User: The target is a bacterial Tox-SHH domain-containing protein, and the binder is a 94-residue minibinder.
Target sequence: MEFVNPSDKGTGEVNYVNFNKTHKDSLPKPKGDGPNGGKLQSHHGLQQELAKNNLSQYGYDSKLAPTITIETGKGLPHTAITNAETARRNERMASGVGKWSTTLQEELQFMVDDLTKAGFLRNTTSQVLEKQYKMLDKLGVKFERINY
Starting binder: QIKKLLKELHNLKEQMMDRLAIAQKAGGISADGVEHIVEIESEVNNLEDLDEEEIEELSKDITEDIDEDFVKENFKQPHKNYFKEIKKILKQLQ

Here is the predicted structure of the unmutated complex.
């Protein structure tokens, strides 16, 4: 298990974030409050439903997918990311293209966009992406790296 | 049995999120209500892809996070019923 301490003064990252190998490792035990009054929650880089629908043929297992521990709450990063995901999903549903009709490439771009808008630094965003890329490469999934 | 309950929970969560868009357009839900829905949706999603012991532990935590007084004060139907049914399933997962 590998952790990144968000309070390391050399990183410049102000939002709470820990990097973990798996979803299980990103869940706080016991349930924990974050340093900004929010709740610590696990966040998958790729949405679980997209991965289930599009990547299961490659052996993608969401239990083993890279995750991070971040804060949920009013004005906190996980809430901002979830709101963006939900808004886009609702727009797709309203337009009739299907709420889970995104491509892997679109979701990789959304991951960058959402983490950036949530206030994570480029180095943090890059680490999330690189862990996700590593899993996709290992499974033989084709994708293009996001230029940001 | 656990798989069946998790599938029912997933479907309820998806219905809750689908109805959120309608409530937002109609102006029938507060910003605090939207935040609560988003937080609970995220916790239910975290419940997926866990072992049975972890499901029991997290289900208890999520149950405690659904504040019945807040739901009563901040939501109308159908969301009051979604929270009630989600909580019912979470208790069965414990």
């Amino acid at each position: 298990m590998e952790f990144v301490n968000p309070s390391d003064k050399g990183t410049g990252e102000v939002n709470y974030v820990n990097f973990n190998k798996t979803h299980k490792d990103s869940l706080p035990k016991p349930k924990g409050d974050g340093p900004n009054g929010g709740k610590l929650q696990s966040h998958h880089g790729l949405q679980q439903e997209l991965a289930k629908n599009n990547l299961s043929q490659y052996g993608y297992d969401s239990k083993l997918a890279p995750t991070i521990t971040i804060e949920t709450g009013k004005g906190l990063p996980h809430t901002a990311i979830t709101n963006a995901e939900t808004a886009r999903r609702n727009e797709r549903m309203a337009s009739g293209v299907g709420k889970w009709s995104t491509t892997l490439q679109e979701e990789l771009q959304f991951m960058v966009d959402d983490l950036t808008k949530a206030g994570f630094l480029r180095n943090t965003t890059s680490q999330v992406l690189e862990k996700q890329y590593k899993m996709l490469d290992k499974l033989g999934v084709k994708f293009e790296r996001i230029n940001y | 049995q656990i798989k069946k309950l998790l599938k029912e929970l997933h479907n309820l969560k998806e219905q809750m999120m689908d109805r959120l868009a309608i409530a937002q357009k109609a102006g029938g839900i507060s910003a605090d209500g939207v935040e609560h829905i988003v937080e609970i949706e995220s916790e239910v999603n975290n419940l997926e892809d866990l072992d049975e012991e972890e499901i029991e532990e997290l289900s208890k935590d999520i149950t405690e996070d659904i504040d019945e007084d807040f739901v009563k004060e901040n939501f109308k139907q159908p969301h009051k019923n979604y929270f009630k049914e989600i909580k019912k399933i979470l208790k069965q997962l414990q």
The structures are computed models, and whether a swap raises, lowers or preserves binding is also a computed judgment, not a measurement.
Step 1 is Glu14→Asp/Glu54→Gln. On the binder, Glu14 in helix 1 forms a salt bridge with target Lys99, while Glu54 in helix 3 lies against Lys24 and forms salt bridges with Lys24 and Lys29. What happens?

Reply: The pair is predicted to be harmless. Binding comes out about level, so the starting design remains the running best. Asp14 has no steady target contact, and Gln54 still touches Lys24 but, being uncharged, makes no salt bridge. New hydrogen bonds from binder Gln24 to target Asn90 and from binder Ser42 to target Gln41 may offset those losses.

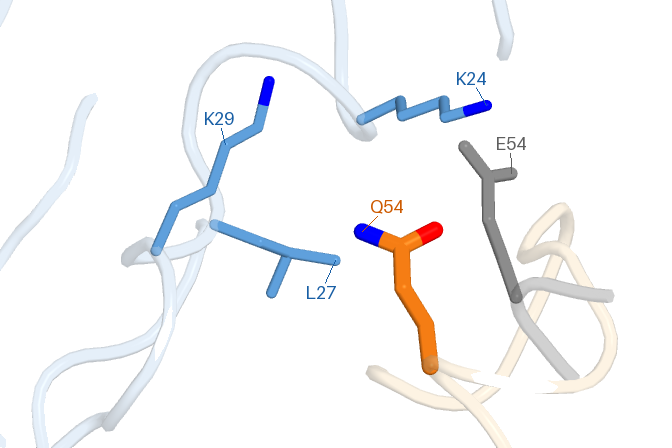
Close-up of Glu54→Gln with target Lys24, Leu27 and Lys29; the old side chain is gray, the new one orange and the target's residues blue. Here and below, any dashes link polar atoms that lie close in one sampled model; a bond that most other predictions lack is treated as absent in the text.

User: Step 2 is a single swap, Asn45→Gly, in the middle of helix 2. Asn45 makes only slight contact with target Gln48. Does losing the side chain matter?

Reply: Yes, this swap is predicted to weaken binding, and it is not kept. The model gives no trustworthy placement for the variant, so there are no new contacts to read. Glycine is flexible and tends to loosen helices, which may cost more than the small contact itself.

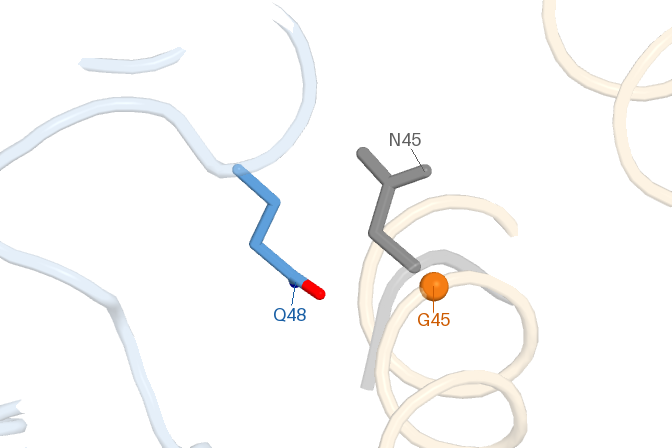
Close-up of Asn45→Gly with target Gln48.

User: Step 3 is Ser42→Asn, also in helix 2. Ser42 hydrogen-bonds to target Thr82. What does the larger amide do?

Reply: It brings a predicted gain, and Asn42 joins the running best. Asn42 hydrogen-bonds to both Gln41 and Thr82 and rests against His78. Since this is the only swap, the gain belongs to it, probably because the longer polar side chain reaches more of a polar patch. Nearby, binder Glu43 also picks up a salt bridge with target Lys39, while Met17 loses its contact with Thr86.

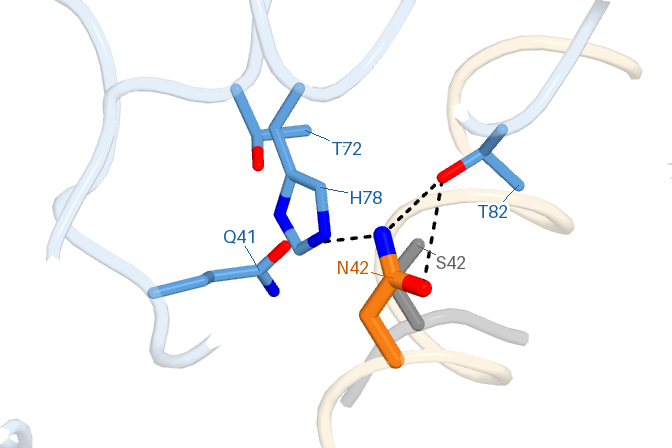
Close-up of Ser42→Asn with target Gln41, Thr72, His78 and Thr82.

User: Step 4 is Leu20→Asp/Asp49→Thr. Leu20, in helix 1, has no steady target contact. Asp49, near the end of helix 2, hydrogen-bonds to target Gln48 and touches His23, Ser62 and Lys63. How does the pair do?

Reply: It is predicted to be very harmful, so both residues revert. The variant has no reliable modelled pose. Thr49 lacks the negative charge that suits Lys63, and Asp20 puts a charge where a greasy side chain was, possibly one the binder's own fold needs. The pair doesn't show which swap matters more.

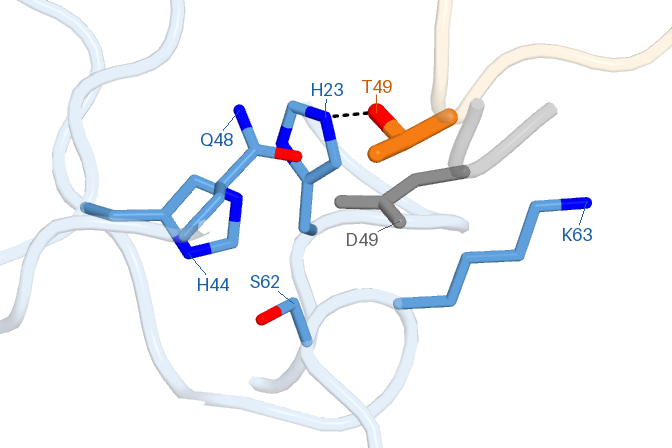
Close-up of Asp49→Thr with target His23, His44, Gln48, Ser62 and Lys63.

User: Step 5 is Val38→Gln/Leu58→Ser. Val38, in helix 2, sits against target Thr82; Leu58, in helix 3, only grazes Leu27. Both become polar. Better or worse?

Reply: Together they are predicted to strengthen binding, and both carry forward. Gln38 keeps the Thr82 contact and adds a hydrogen bond to Asn83, while Ser58 now rests against Pro30. Polar Gln38 plausibly suits the threonines and asparagine around it, but the two swaps aren't separated. The gain comes even though Glu43 loses its salt bridge with Lys39.

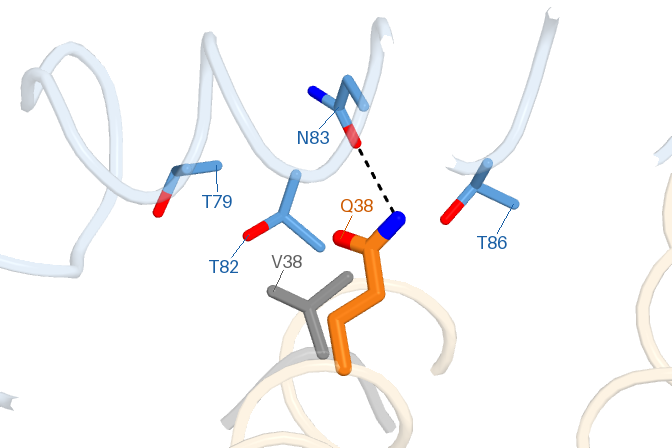
Close-up of Val38→Gln with target Thr79, Thr82, Asn83 and Thr86.

User: Step 6 is Leu50→Val/Glu73→Val. Leu50, in the loop after helix 2, lies against target Lys29. Glu73, in helix 4, has no steady target contact. Is this a mild change?

Reply: Not by the predictions, which show a large loss; the running best is unchanged. With no dependable pose for the variant, the contacts can't explain the size of the drop. Valine is smaller than leucine and may fill the space at position 50 less well, but Glu73→Val could contribute too.

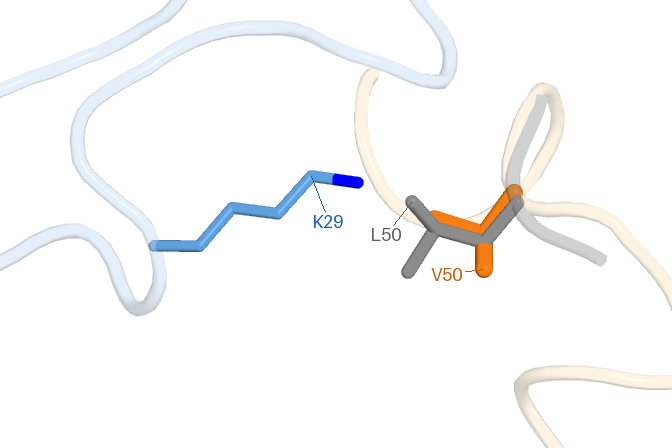
Close-up of Leu50→Val with target Lys29.

User: Step 7 is Lys3→Glu/Glu43→Leu. Lys3, in helix 1, has no steady target contact; Glu43, in helix 2, touches target Lys31. What does the prediction say?

Reply: The pair is predicted to diminish binding and is dropped. Glu3 still touches nothing steadily, and Leu43 only skims Gln41. Leucine can't offer Lys31 a matching charge, a likely part of the loss. New salt bridges from binder Glu39 to Lys39 and from binder Asp51 to Lys24 evidently don't make up for it.

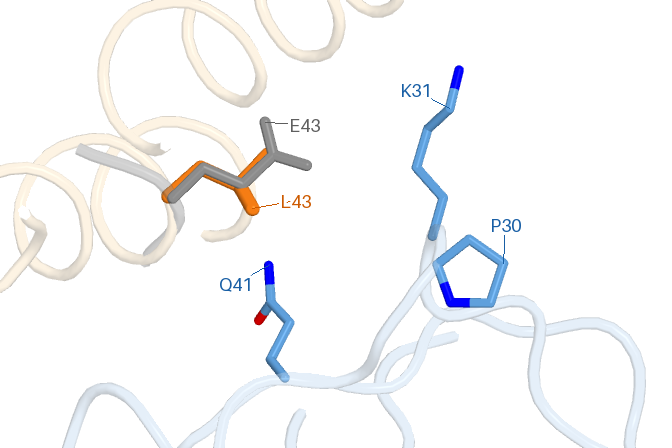
Close-up of Glu43→Leu with target Pro30, Lys31 and Gln41.

User: Step 8 is Glu54→Ser/Asp65→Pro, both in helix 3. Glu54 touches and salt-bridges target Lys29; Asp65 does the same with Lys31. What follows?

Reply: A large predicted loss, and neither swap is kept. The model no longer places the binder with any confidence. Two negative charges facing lysines are gone, and proline tends to disrupt a helix, so either swap could be responsible.

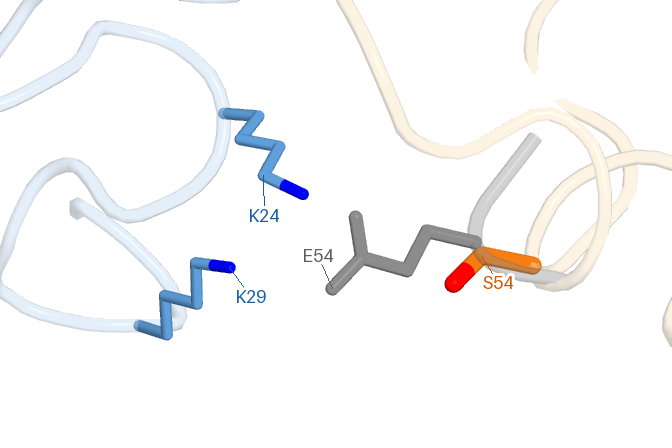
Close-up of Glu54→Ser with target Lys24 and Lys29.

User: Step 9 is Glu43→Phe/Asn45→Leu. Glu43 touches target Lys31, and Asn45 makes a hydrogen bond to Gln48 through its backbone. Can greasy side chains do better here?

Reply: These two are predicted to weaken binding, so the running best stands. Phe43 does lie against Gln41 and Leu45 against Gln48, and binder Asn46 and Leu50 both gain contact with Leu27. Still, greasy groups are a poor match for glutamines and lysines, and binder Asp65 loses its salt bridge with Lys31.

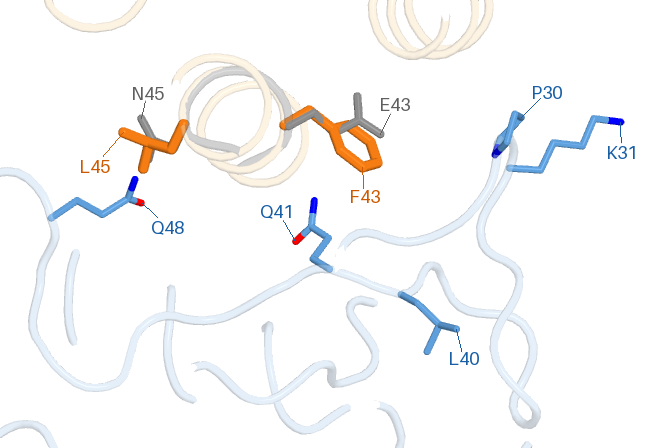
Close-up of Glu43→Phe/Asn45→Leu with target Pro30, Lys31, Leu40, Gln41 and Gln48.

User: Step 10 is Glu39→Gln/Asp51→Ser. Glu39, in helix 2, touches target Thr72 and hydrogen-bonds to Gln41 through its backbone. Asp51, in the loop, brushes Lys24. Each swap removes a charge. Does that show?

Reply: It does: the pair is predicted to be severely harmful and isn't carried forward. Gln39 keeps only a faint contact with Gln41, and Ser51 has none that is steady. Losing two negative charges beside a lysine-rich surface is a plausible cause, though the share of each swap is unknown.

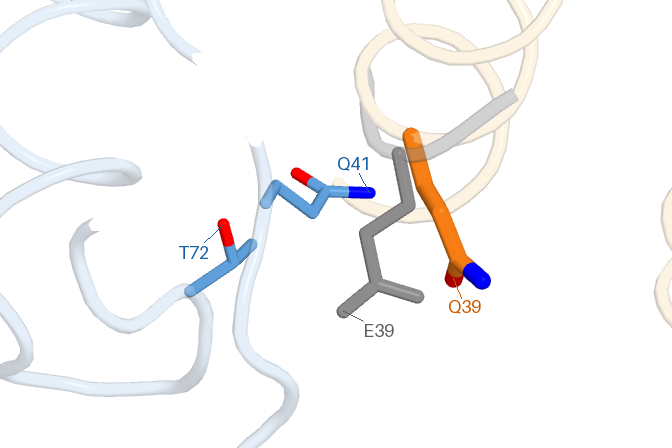
Close-up of Glu39→Gln with target Gln41 and Thr72.

User: Step 11 is Asp65→Glu/Gln77→Glu. Asp65 touches and salt-bridges target Lys31; Gln77, in a loop, has no steady target contact. Is the longer acid an improvement?

Reply: Binding is predicted to hold about level, so the running best doesn't change. Glu65 trades Lys31 for Lys39, with both a contact and a salt bridge, and Glu77 touches nothing steadily. One lysine partner for another probably explains the even result.

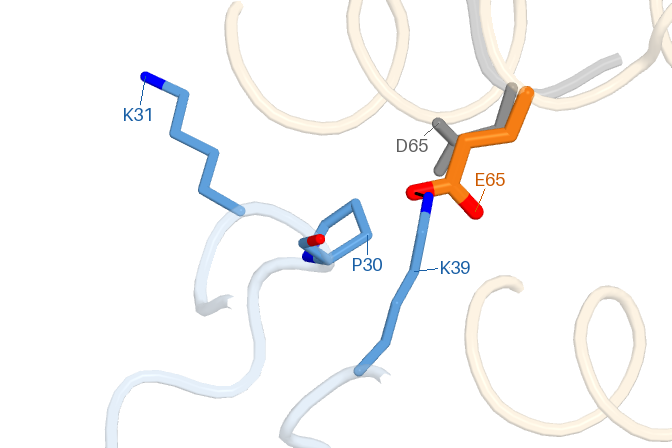
Close-up of Asp65→Glu with target Pro30, Lys31 and Lys39.

User: Step 12 is Glu41→Asp alone. Glu41, in helix 2, forms a salt bridge with target Arg89. What does a shorter acid do?

Reply: It is predicted to boost binding, and Asp41 enters the running best. Asp41 itself has no steady target contact. Instead, helix 1 engages more: Glu14 hydrogen-bonds to Arg89 through its backbone and also to Trp100, and Met17 touches Arg89. Perhaps the shorter side chain leaves Arg89 free for helix 1.

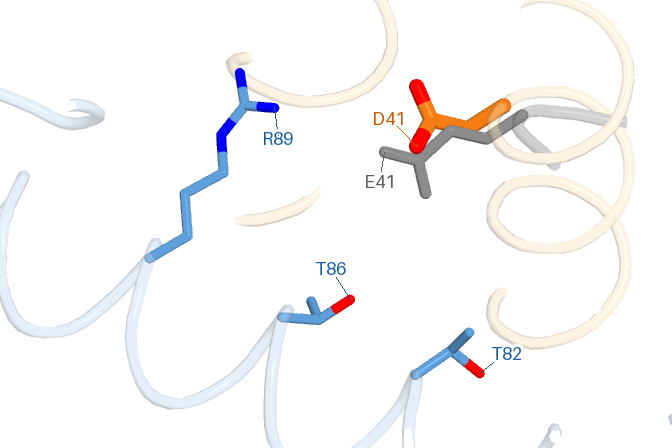
Close-up of Glu41→Asp with target Thr82, Thr86 and Arg89.

User: Step 13 is Lys25→Leu/Glu54→Asp. Lys25, in helix 1, has no steady target contact, and Glu54 touches target Lys24. Which way does this go?

Reply: The pair is predicted to be helpful, and both swaps are kept. Asp54 now touches and salt-bridges Lys29, a sensible pairing of opposite charges. Leu25 still makes no steady target contact, so its share is unclear. Glu14 and Met17 lose the Arg89 contacts gained a step earlier.

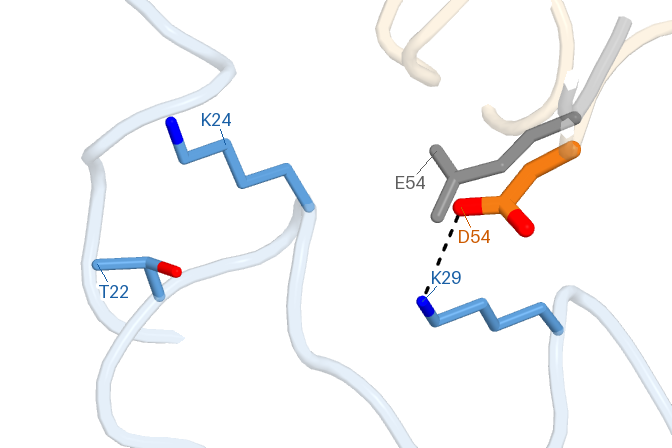
Close-up of Glu54→Asp with target Thr22, Lys24 and Lys29.

User: Step 14 is Asp49→Gln/Asp54→Leu. Asp49 hydrogen-bonds to target Gln48 and touches Ser62 and Lys63; Asp54 touches and salt-bridges Lys29. What becomes of them?

Reply: Binding is predicted to fall sharply, and both aspartates stay. No credible pose emerges for the variant. Both swaps remove a negative charge next to a lysine, which fits the loss without saying which one dominates.

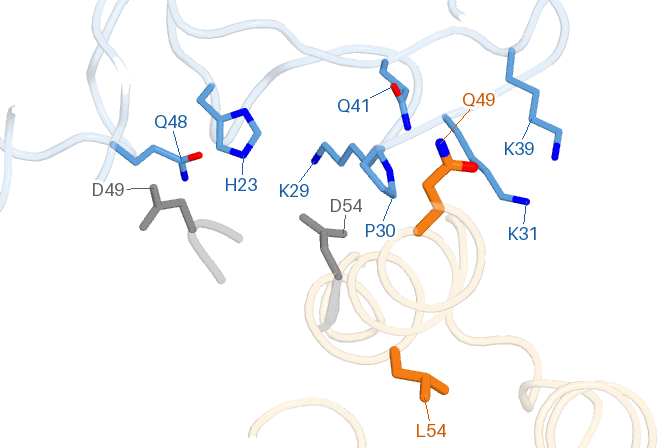
Close-up of Asp49→Gln/Asp54→Leu, the variant laid onto the earlier design's pose, with target His23, Lys29, Pro30, Lys31, Lys39, Gln41 and Gln48.

User: Step 15 is Glu35→Tyr, in helix 2, where Glu35 lies against target Thr79. Does a large aromatic help?

Reply: No, it is predicted to weaken binding, and Glu35 remains. Tyr35 actually touches both Lys74 and Thr79, and helix 1 regains its Arg89 contacts, so the contacts don't explain the loss. One possibility is the missing negative charge near Lys74.

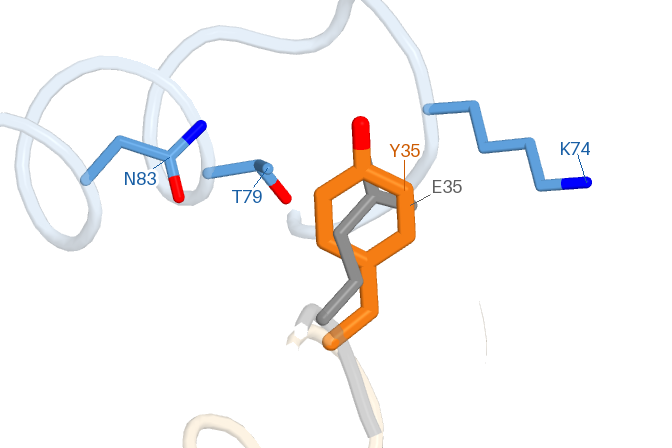
Close-up of Glu35→Tyr with target Lys74, Thr79 and Asn83.

User: So which design is best overall, and what does this target want?

Reply: The best is the running best after step 13, carrying Ser42→Asn, Val38→Gln/Leu58→Ser, Glu41→Asp and Lys25→Leu/Glu54→Asp. Its binding is predicted to be far stronger than the starting design's.
Best design: QIKKLLKELHNLKEQMMDRLAIAQLAGGISADGVEHIQEIDNEVNNLEDLDEEDIEESSKDITEDIDEDFVKENFKQPHKNYFKEIKKILKQLQ

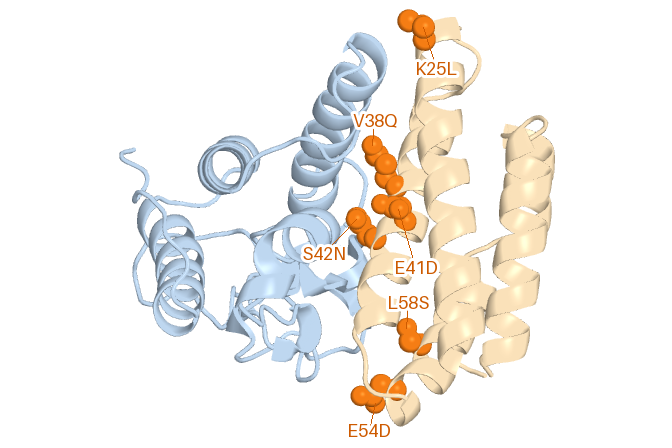
The whole final complex, with the target pale blue, the binder pale orange and the side chains that differ from the start shown as orange spheres.

The predictions favor acidic side chains facing the target's many lysines. In helix 1, Glu14 and Asp18 pair with Arg89 and Lys99; in helix 2, Asp32 pairs with Lys74 and Glu39 with Lys39; in helix 3, Asp54 pairs with Lys29 and Asp65 with Lys31 and Lys39. Length is negotiable at 65, where Glu does about as well as Asp. At 54, Gln is tolerated alongside Glu14→Asp, but Ser and Leu appear only in pairs with large predicted losses.

The middle of helix 2 calls for polar side chains that can hydrogen-bond. Asn42 is the clearest case, since it was tested alone; Gln38 looks good but arrived with Ser58. Asp49 belongs beside Gln48 and Lys63, as both pairs that replace it fare very badly. At 41, the shorter Asp is favored over Glu, even without a steady contact of its own.

What to avoid is glycine at 45, tyrosine at 35 and, with less certainty because the swaps came in pairs, greasy residues at 43, proline at 65 and valine at 50. New contacts alone are no guarantee: Tyr35 and Phe43 both touch the target, yet their variants are predicted to bind less well.